Nanobody design against the pilot lipoprotein GspS

The target was GspS, the type II secretion system pilot lipoprotein from Enterobacterales.

Target sequence: MRKNAWLFPLLLLVGCQQTVNKAPVPTASEQIKQLSALVAGSHYLQQQCKMNDIPDEDILLETALNSARNRGWDTTVPAYQVLAEQSQFRYNAILMDEGRENAAECSHLQLLLIDFLPAVRSNKGRL

Starting nanobody, numbered sequentially along the chain: QVQLVESGGGLVQPGRSLRLSCAASGYLFVNYRIAWYRQAPGKQRELVASIGILSSTDYADSVKGRFTISRDNGKNTVYLQMNSLKPEDTAVYYCNVVKLDYWGQGTQVTVSS

Predicted starting complex, target first:
Amino acid sequence: MRKNAWLFPLLLLVGCQQTVNKAPVPTASEQIKQLSALVAGSHYLQQQCKMNDIPDEDILLETALNSARNRGWDTTVPAYQVLAEQSQFRYNAILMDEGRENAAECSHLQLLLIDFLPAVRSNKGRL
Amino acid sequence: QVQLVESGGGLVQPGRSLRLSCAASGYLFVNYRIAWYRQAPGKQRELVASIGILSSTDYADSVKGRFTISRDNGKNTVYLQMNSLKPEDTAVYYCNVVKLDYWGQGTQVTVSS
């Protein structure tokens, strides 16, 4: 009816700005899979790669949840109850598959998480 | 819609203890940092304590060693144990779900002889 004029010009002018409004929403299960992988990978970097500028798991979870909310995902749905548990499960899976202090995995995860780590490092965790 | 209910306030003598509760309905606390704030008459609201998703805690300097924040995700409730209460702890205490800016109605704590 009357959505066309404002949205079309914005989409045409700056592509990065437009992705914020129109990204397809994955299922809650896919959301948890993505977020838990971000947390688990960052946790491995902190603990096993000795990256002391990466905060503890509490802040990693907060950062992932903030990212989800900024994408327009509804973090209040019941599926989100398992996020912390799934994150720990994935961290333990990395330990089983790659072992402790694996330098190749440390390099790999830094590349995979390149877009997430700035948000993690900037989160102070205090109100 | 989240509804928060603070309880456990009251009138107590200095040196005594109170335990405040913050219960939520219709929403789960499990993935949020929860904070207790207080506001005394004529003063700005101040942070008292917060508890993170994995139960990491922070406290205002004025309450460290006397107050303990805890959470029970199974009961969807956060607690503030307040020991060794002082007259300067007199305030309305509010719980808050961080990032959603949801507040309860508050519970009055009055510490007086």

All structures and effects on binding described here were computed, not measured, and may be mistaken.

The first candidate, K99Q in CDR3, was predicted to improve binding. The starting nanobody had no reliable placement on the target, whereas Q99 formed a hydrogen bond to target E62. A neutral amide can both donate and accept hydrogen bonds, and it may have fitted this spot better than the longer, charged lysine. The candidate became the parent.

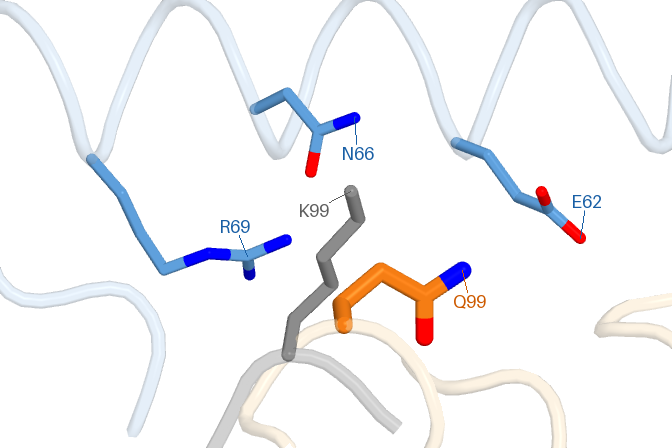
K99Q beside target E62, N66 and R69, with the old side chain in gray, the new one in orange and target residues in blue. These views use one predicted model apiece and draw its polar contacts as dashes; the text counts only contacts that most of the models share.

G52Y in CDR2 was predicted to stabilize the complex. Glycine had only grazed target D58 and E62, while tyrosine packed against target D58, I59 and R126. Target R126 also gained a hydrogen bond from binder S56 and a salt bridge with the binder's own D58. Binder R33 lost its packing on target L127, and S56 lost a backbone hydrogen bond to target D58. The ring probably filled space between the target's helix and its C-terminal loop, and it was carried forward.

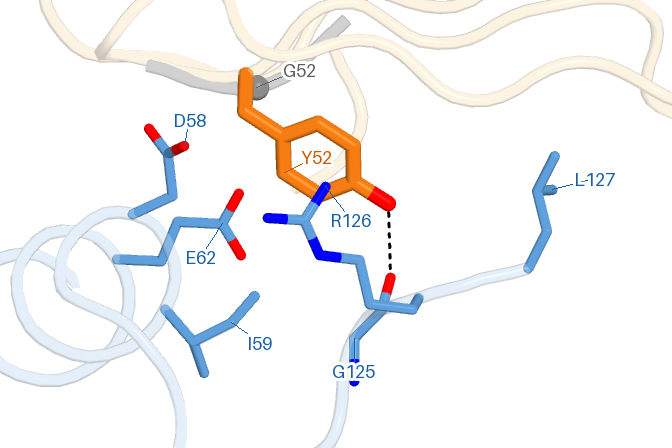
G52Y with target D58, I59, E62, G125, R126 and L127.

With I53H, also in CDR2, predicted affinity was far lower. I53 had packed on target L61 and E62 and made a backbone hydrogen bond to target D58, but the histidine variant could not be placed with confidence. A polar, flat imidazole was probably a poor replacement for an aliphatic group lying against leucine. The parent was retained.

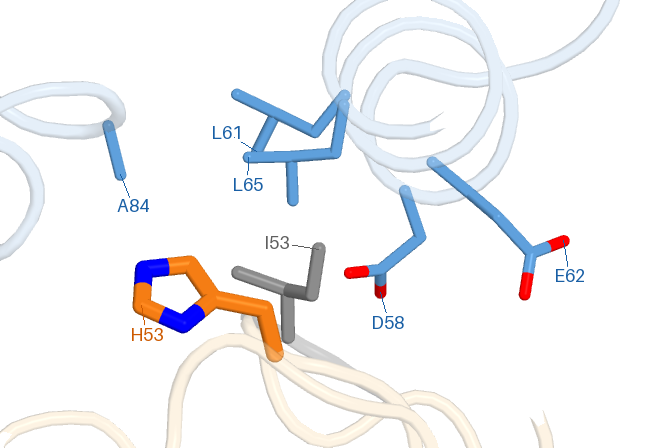
I53H with target D58, L61, E62, L65 and A84.

The CDR1 combination Y27F/V30I/Y32W was predicted to be deleterious. Y27 had packed on target P78 and Q81, while F27 made no lasting contact. I30 pressed on target Q81, which valine had only brushed. W32 still packed on target R69 but lacked the hydrogen bonds that Y32 had made to R69 and T75. Removing the tyrosine hydroxyls may have outweighed the added packing, though no substitution was tested separately. None was kept.

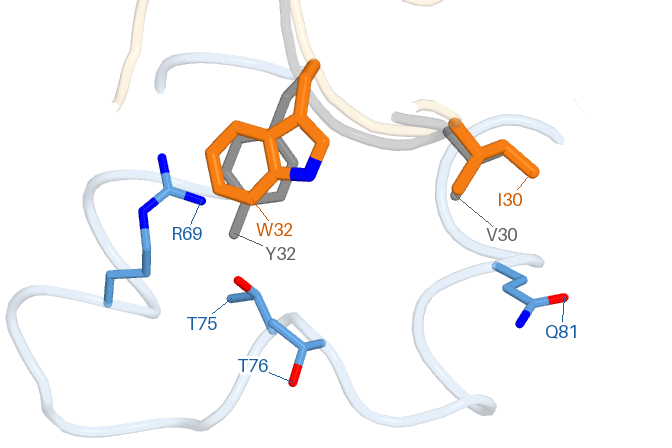
Y32W and V30I with target R69, T75, T76 and Q81.

Y59F in CDR2 was predicted to be essentially neutral. Y59 had no persistent contact with the target, and F59 only skimmed target L127. The hydroxyl apparently contributed little at this peripheral position, and the parent kept its tyrosine.

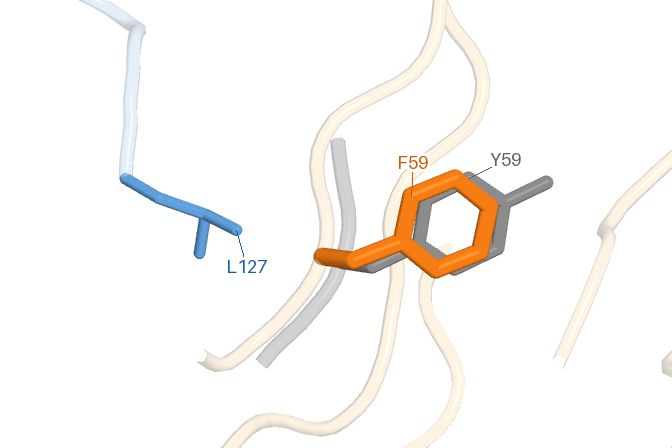
Y59F beside target L127.

Y52R was predicted to destabilize the complex severely. The binder's tyrosine had lain against target D58, I59 and R126, and with arginine there was no dependable pose. Although arginine could in principle pair with the aspartate, it would also bring positive charge near R126 and give up the ring's packing. The substitution was discarded.

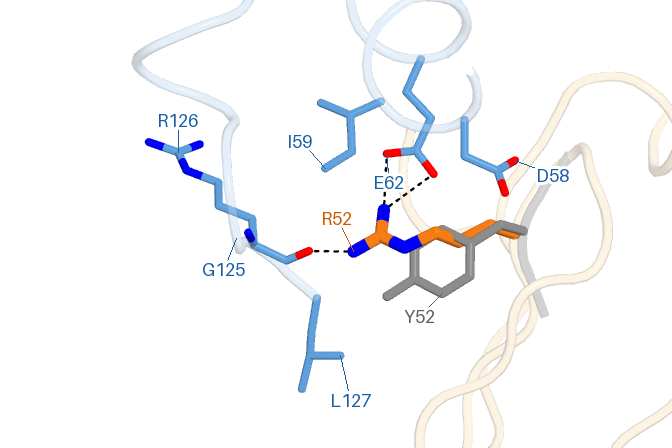
Y52R with target D58, I59, E62, G125, R126 and L127.

Predicted affinity was also much lower for Y52D/L54S/L100E, spanning CDR2 and CDR3. In the parent, besides the Y52 contacts, L54 packed on target E57, D58 and L61 and hydrogen-bonded to that D58 through its backbone, while L100 lightly touched target R69. The variant had no convincing placement. Stripping nonpolar surface from CDR2 and adding acids near an acidic helix could both have contributed, and the parent stood.

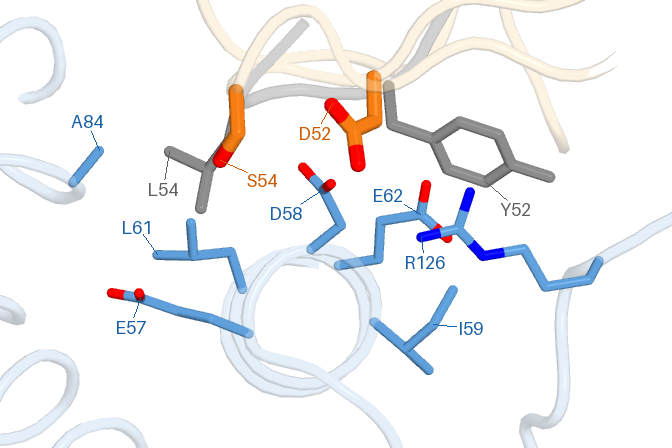
L54S and Y52D, laid onto the parent's pose, with target E57, D58, I59, L61, E62, A84 and R126.

Y52R/S55G/Q99G was predicted to impair binding greatly. It removed the Y52 ring, the light contact of binder S55 with target D58, and the packing and hydrogen bond of Q99 on target E62. No reliable pose remained. Y52R alone had already had such an effect, so the result said little about the glycines, and the candidate was dropped.

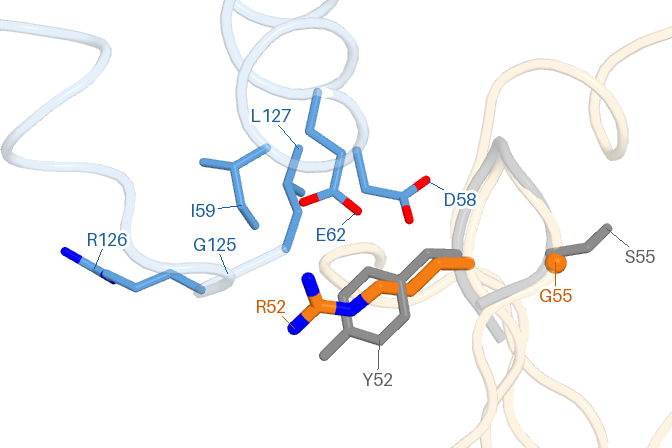
Y52R and S55G with target D58, I59, E62, G125, R126 and L127.

D58N, in the binder's CDR2, was predicted to be deleterious. The aspartate had formed a salt bridge with target R126, whereas asparagine merely grazed target L127. Because the two side chains are nearly the same size, the result pointed to the negative charge as the useful feature. The binder kept D58.

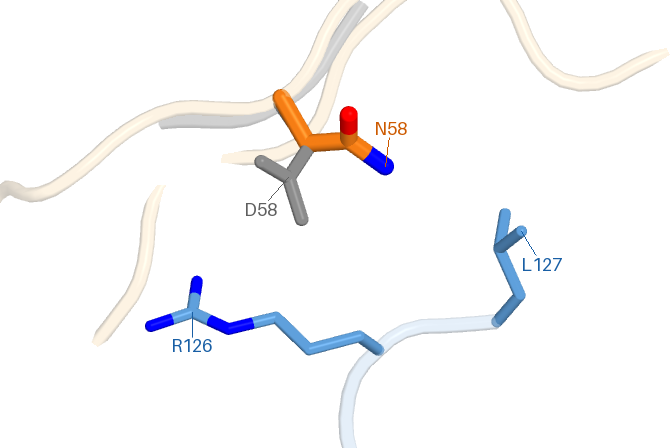
Binder D58N with target R126 and L127.

For Y52S/Y59H, predicted affinity fell far below that of the parent. Y52 had packed on target D58, I59 and R126, Y59 had made no stable contact, and the variant's placement was uncertain. Loss of the ring at 52 seemed the likelier cause, but the substitutions were not separated. Neither was adopted.

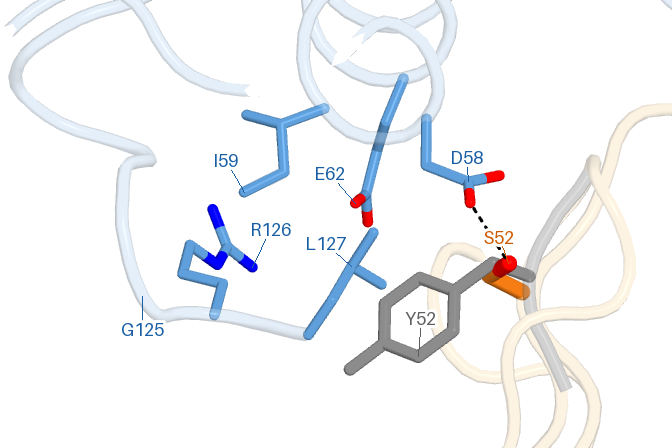
Y52S with target D58, I59, E62, G125, R126 and L127.

Y52K was predicted to be strongly deleterious. As with arginine, the tyrosine's packing on target D58, I59 and R126 gave way to a model with no trustworthy pose. The two results suggested that a flexible cation did not suit this site despite the nearby acids. The parent was unchanged.

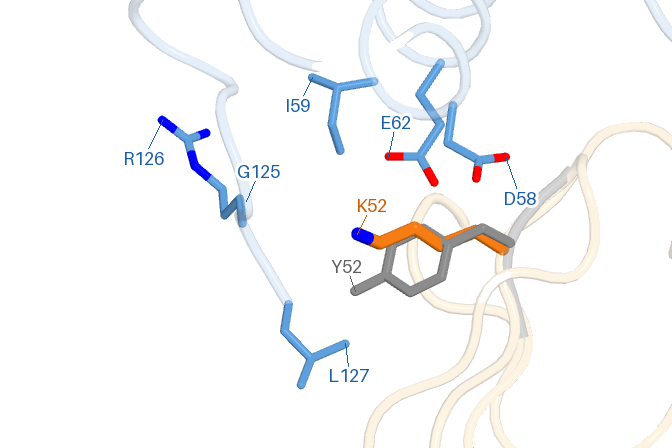
Y52K with target D58, I59, E62, G125, R126 and L127.

Y52E was predicted to impair binding, though less than the basic replacements. The nanobody adopted a different pose, in which E52 had no sustained target contact in place of the tyrosine's packing. With either charge disfavored, the site appeared to prefer a broad, uncharged side chain. Y52 stayed.

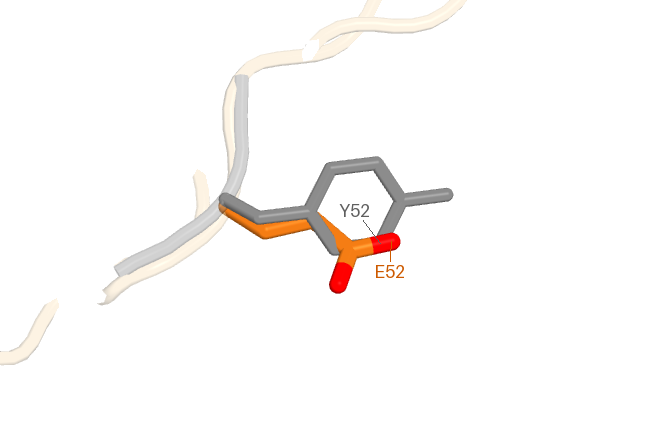
Y52E with the parent laid onto the new pose, where no target residue was close enough to be drawn.

R33Y/Y59N, in CDR1 and CDR2, was predicted to destabilize the complex greatly. R33 had packed against target E62 and formed a salt bridge with it, while Y59 had no regular partner. The variant could not be positioned reliably. Tyrosine cannot replace that charge pairing, which made R33Y the more plausible cause, although a contribution from Y59N was not excluded. Both were discarded.

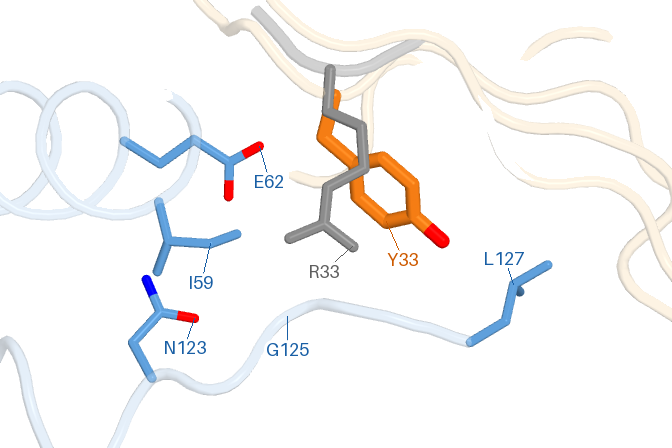
R33Y, laid onto the parent's pose, with target I59, E62, N123, G125 and L127.

Q99L gave a much lower predicted affinity. Q99 had both packed on and hydrogen-bonded to target E62, and the leucine variant had no well-defined pose. Leucine offers bulk without a polar group, so it may have crowded the carboxylate while leaving it short of a partner. The parent was kept.

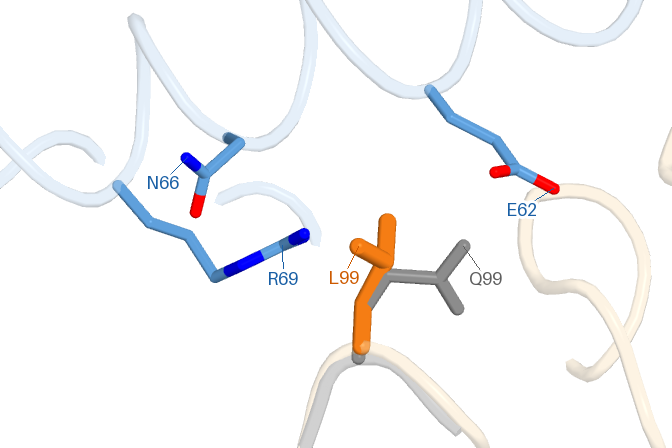
Q99L with target E62, N66 and R69.

Q99G on its own was predicted to be deleterious, but less so than Q99L. G99 lost the glutamine's contacts with target E62, while binder L28 gained packing on target T76. An empty space was apparently easier to tolerate than a mismatched side chain. Glutamine remained the best residue tried here and was retained.

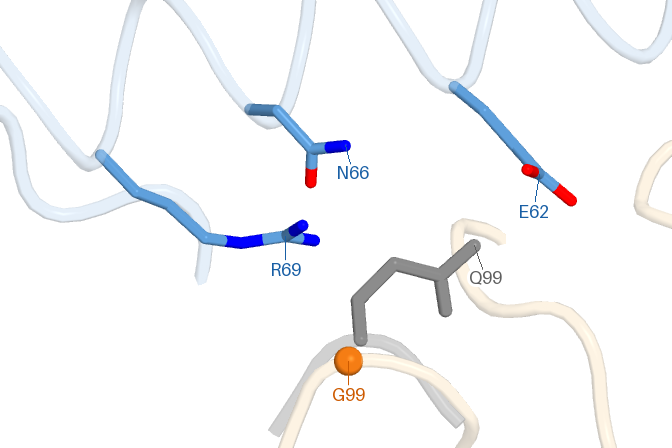
Q99G with target E62, N66 and R69.

L28Q/S56N, in CDR1 and CDR2, was predicted to be beneficial. L28 had no consistent target contact in the parent, and Q28 just reached target Q81. S56 had hydrogen-bonded to target D58 and R126, while N56 kept only the bond to D58. These contacts did not explain the gain, and neither substitution could be credited alone. The candidate became the new parent.

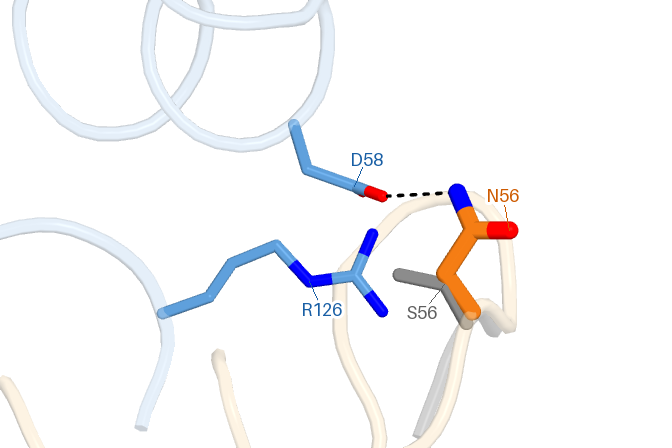
S56N with target D58 and R126.

N31V in CDR1 was predicted to impair binding severely. N31 had packed on target L65 and hydrogen-bonded to the backbone of target Y80. V31 packed on Y80 but made neither of the former contacts, and binder L47 lost its packing on target L127. In this version of the loop, valine apparently did not fit well enough to make up for the hydrogen bond. The parent stood.

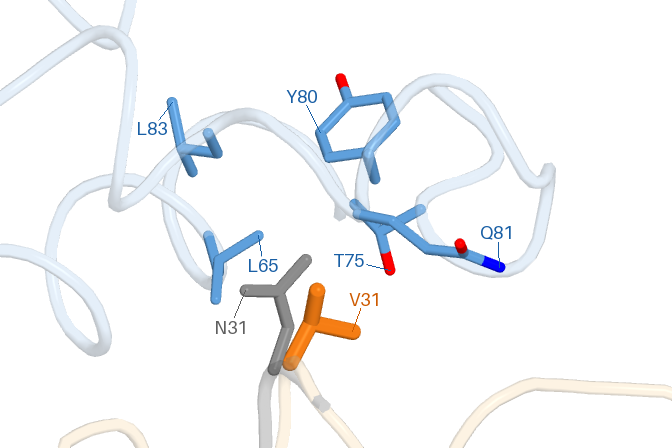
N31V with target L65, T75, Y80, Q81 and L83.

For F29L/V30S/N31V, all in CDR1, predicted affinity was higher than the parent's. Neither F29 nor L29 made steady target contact, and S30 gave up the packing of V30 on target Q81. V31, however, now packed on target L65, Y80 and Q81, replacing the asparagine's L65 contact and hydrogen bond. Binder Q28 gained packing on Q81, and Y32 gained packing on L65 and a hydrogen bond to the backbone of target T75. Since N31V alone had been strongly unfavorable, one or both neighboring substitutions probably let the loop settle in a way that accommodated valine. All three were kept.

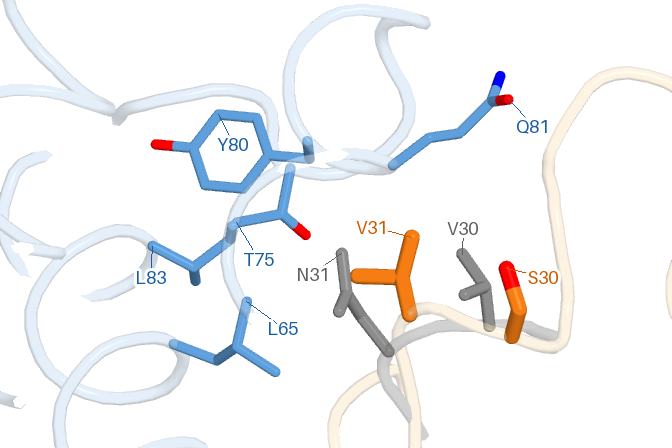
N31V and V30S with target L65, T75, Y80, Q81 and L83.

That candidate was the best overall, carrying L28Q/F29L/V30S/N31V/G52Y/S56N/K99Q. It had a confidently modelled interface and a far higher predicted affinity than the starting nanobody.

Final sequence: QVQLVESGGGLVQPGRSLRLSCAASGYQLSVYRIAWYRQAPGKQRELVASIYILSNTDYADSVKGRFTISRDNGKNTVYLQMNSLKPEDTAVYYCNVVQLDYWGQGTQVTVSS

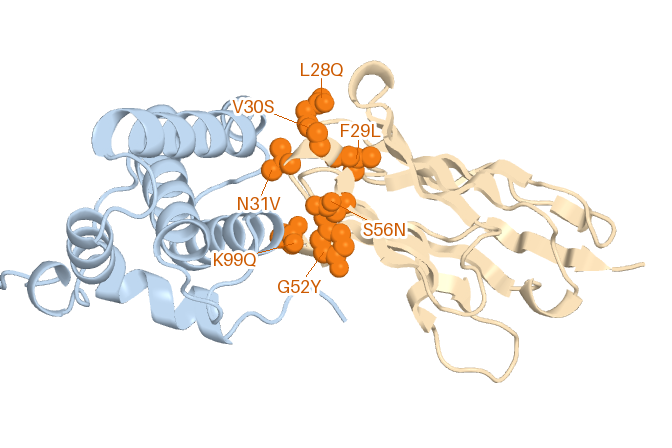
The whole final complex, with the target in pale blue, the binder in pale orange and side chains that differ from the start as orange spheres.

Overall, the predictions favored a binder that paired polar groups with the target's acidic helix and covered the nonpolar surface beside them. Target E62 was met by a salt bridge from binder R33 and a hydrogen bond from the neutral amide of Q99. In CDR2, they favored an aromatic Y52 against target D58 and R126, and aliphatic I53 and L54 against target L61, with their backbones and N56 hydrogen-bonding to target D58. An acid at binder position 58 was preferred when tested, although its salt bridge to R126 was not among the final contacts. In CDR1, V31 covered target L65, Y80 and Q81, and Y32 supplied packing and hydrogen bonds at target T75. Binder L100 rested on target R69 and T76.

The predictions disfavored charged residues at binder position 52, histidine at 53, and lysine, leucine or glycine at 99. Combinations that replaced R33, Y32 or L54 also fared poorly. Valine at 31 was favored only together with the changes at 29 and 30, so that stretch of CDR1 was best treated as a unit.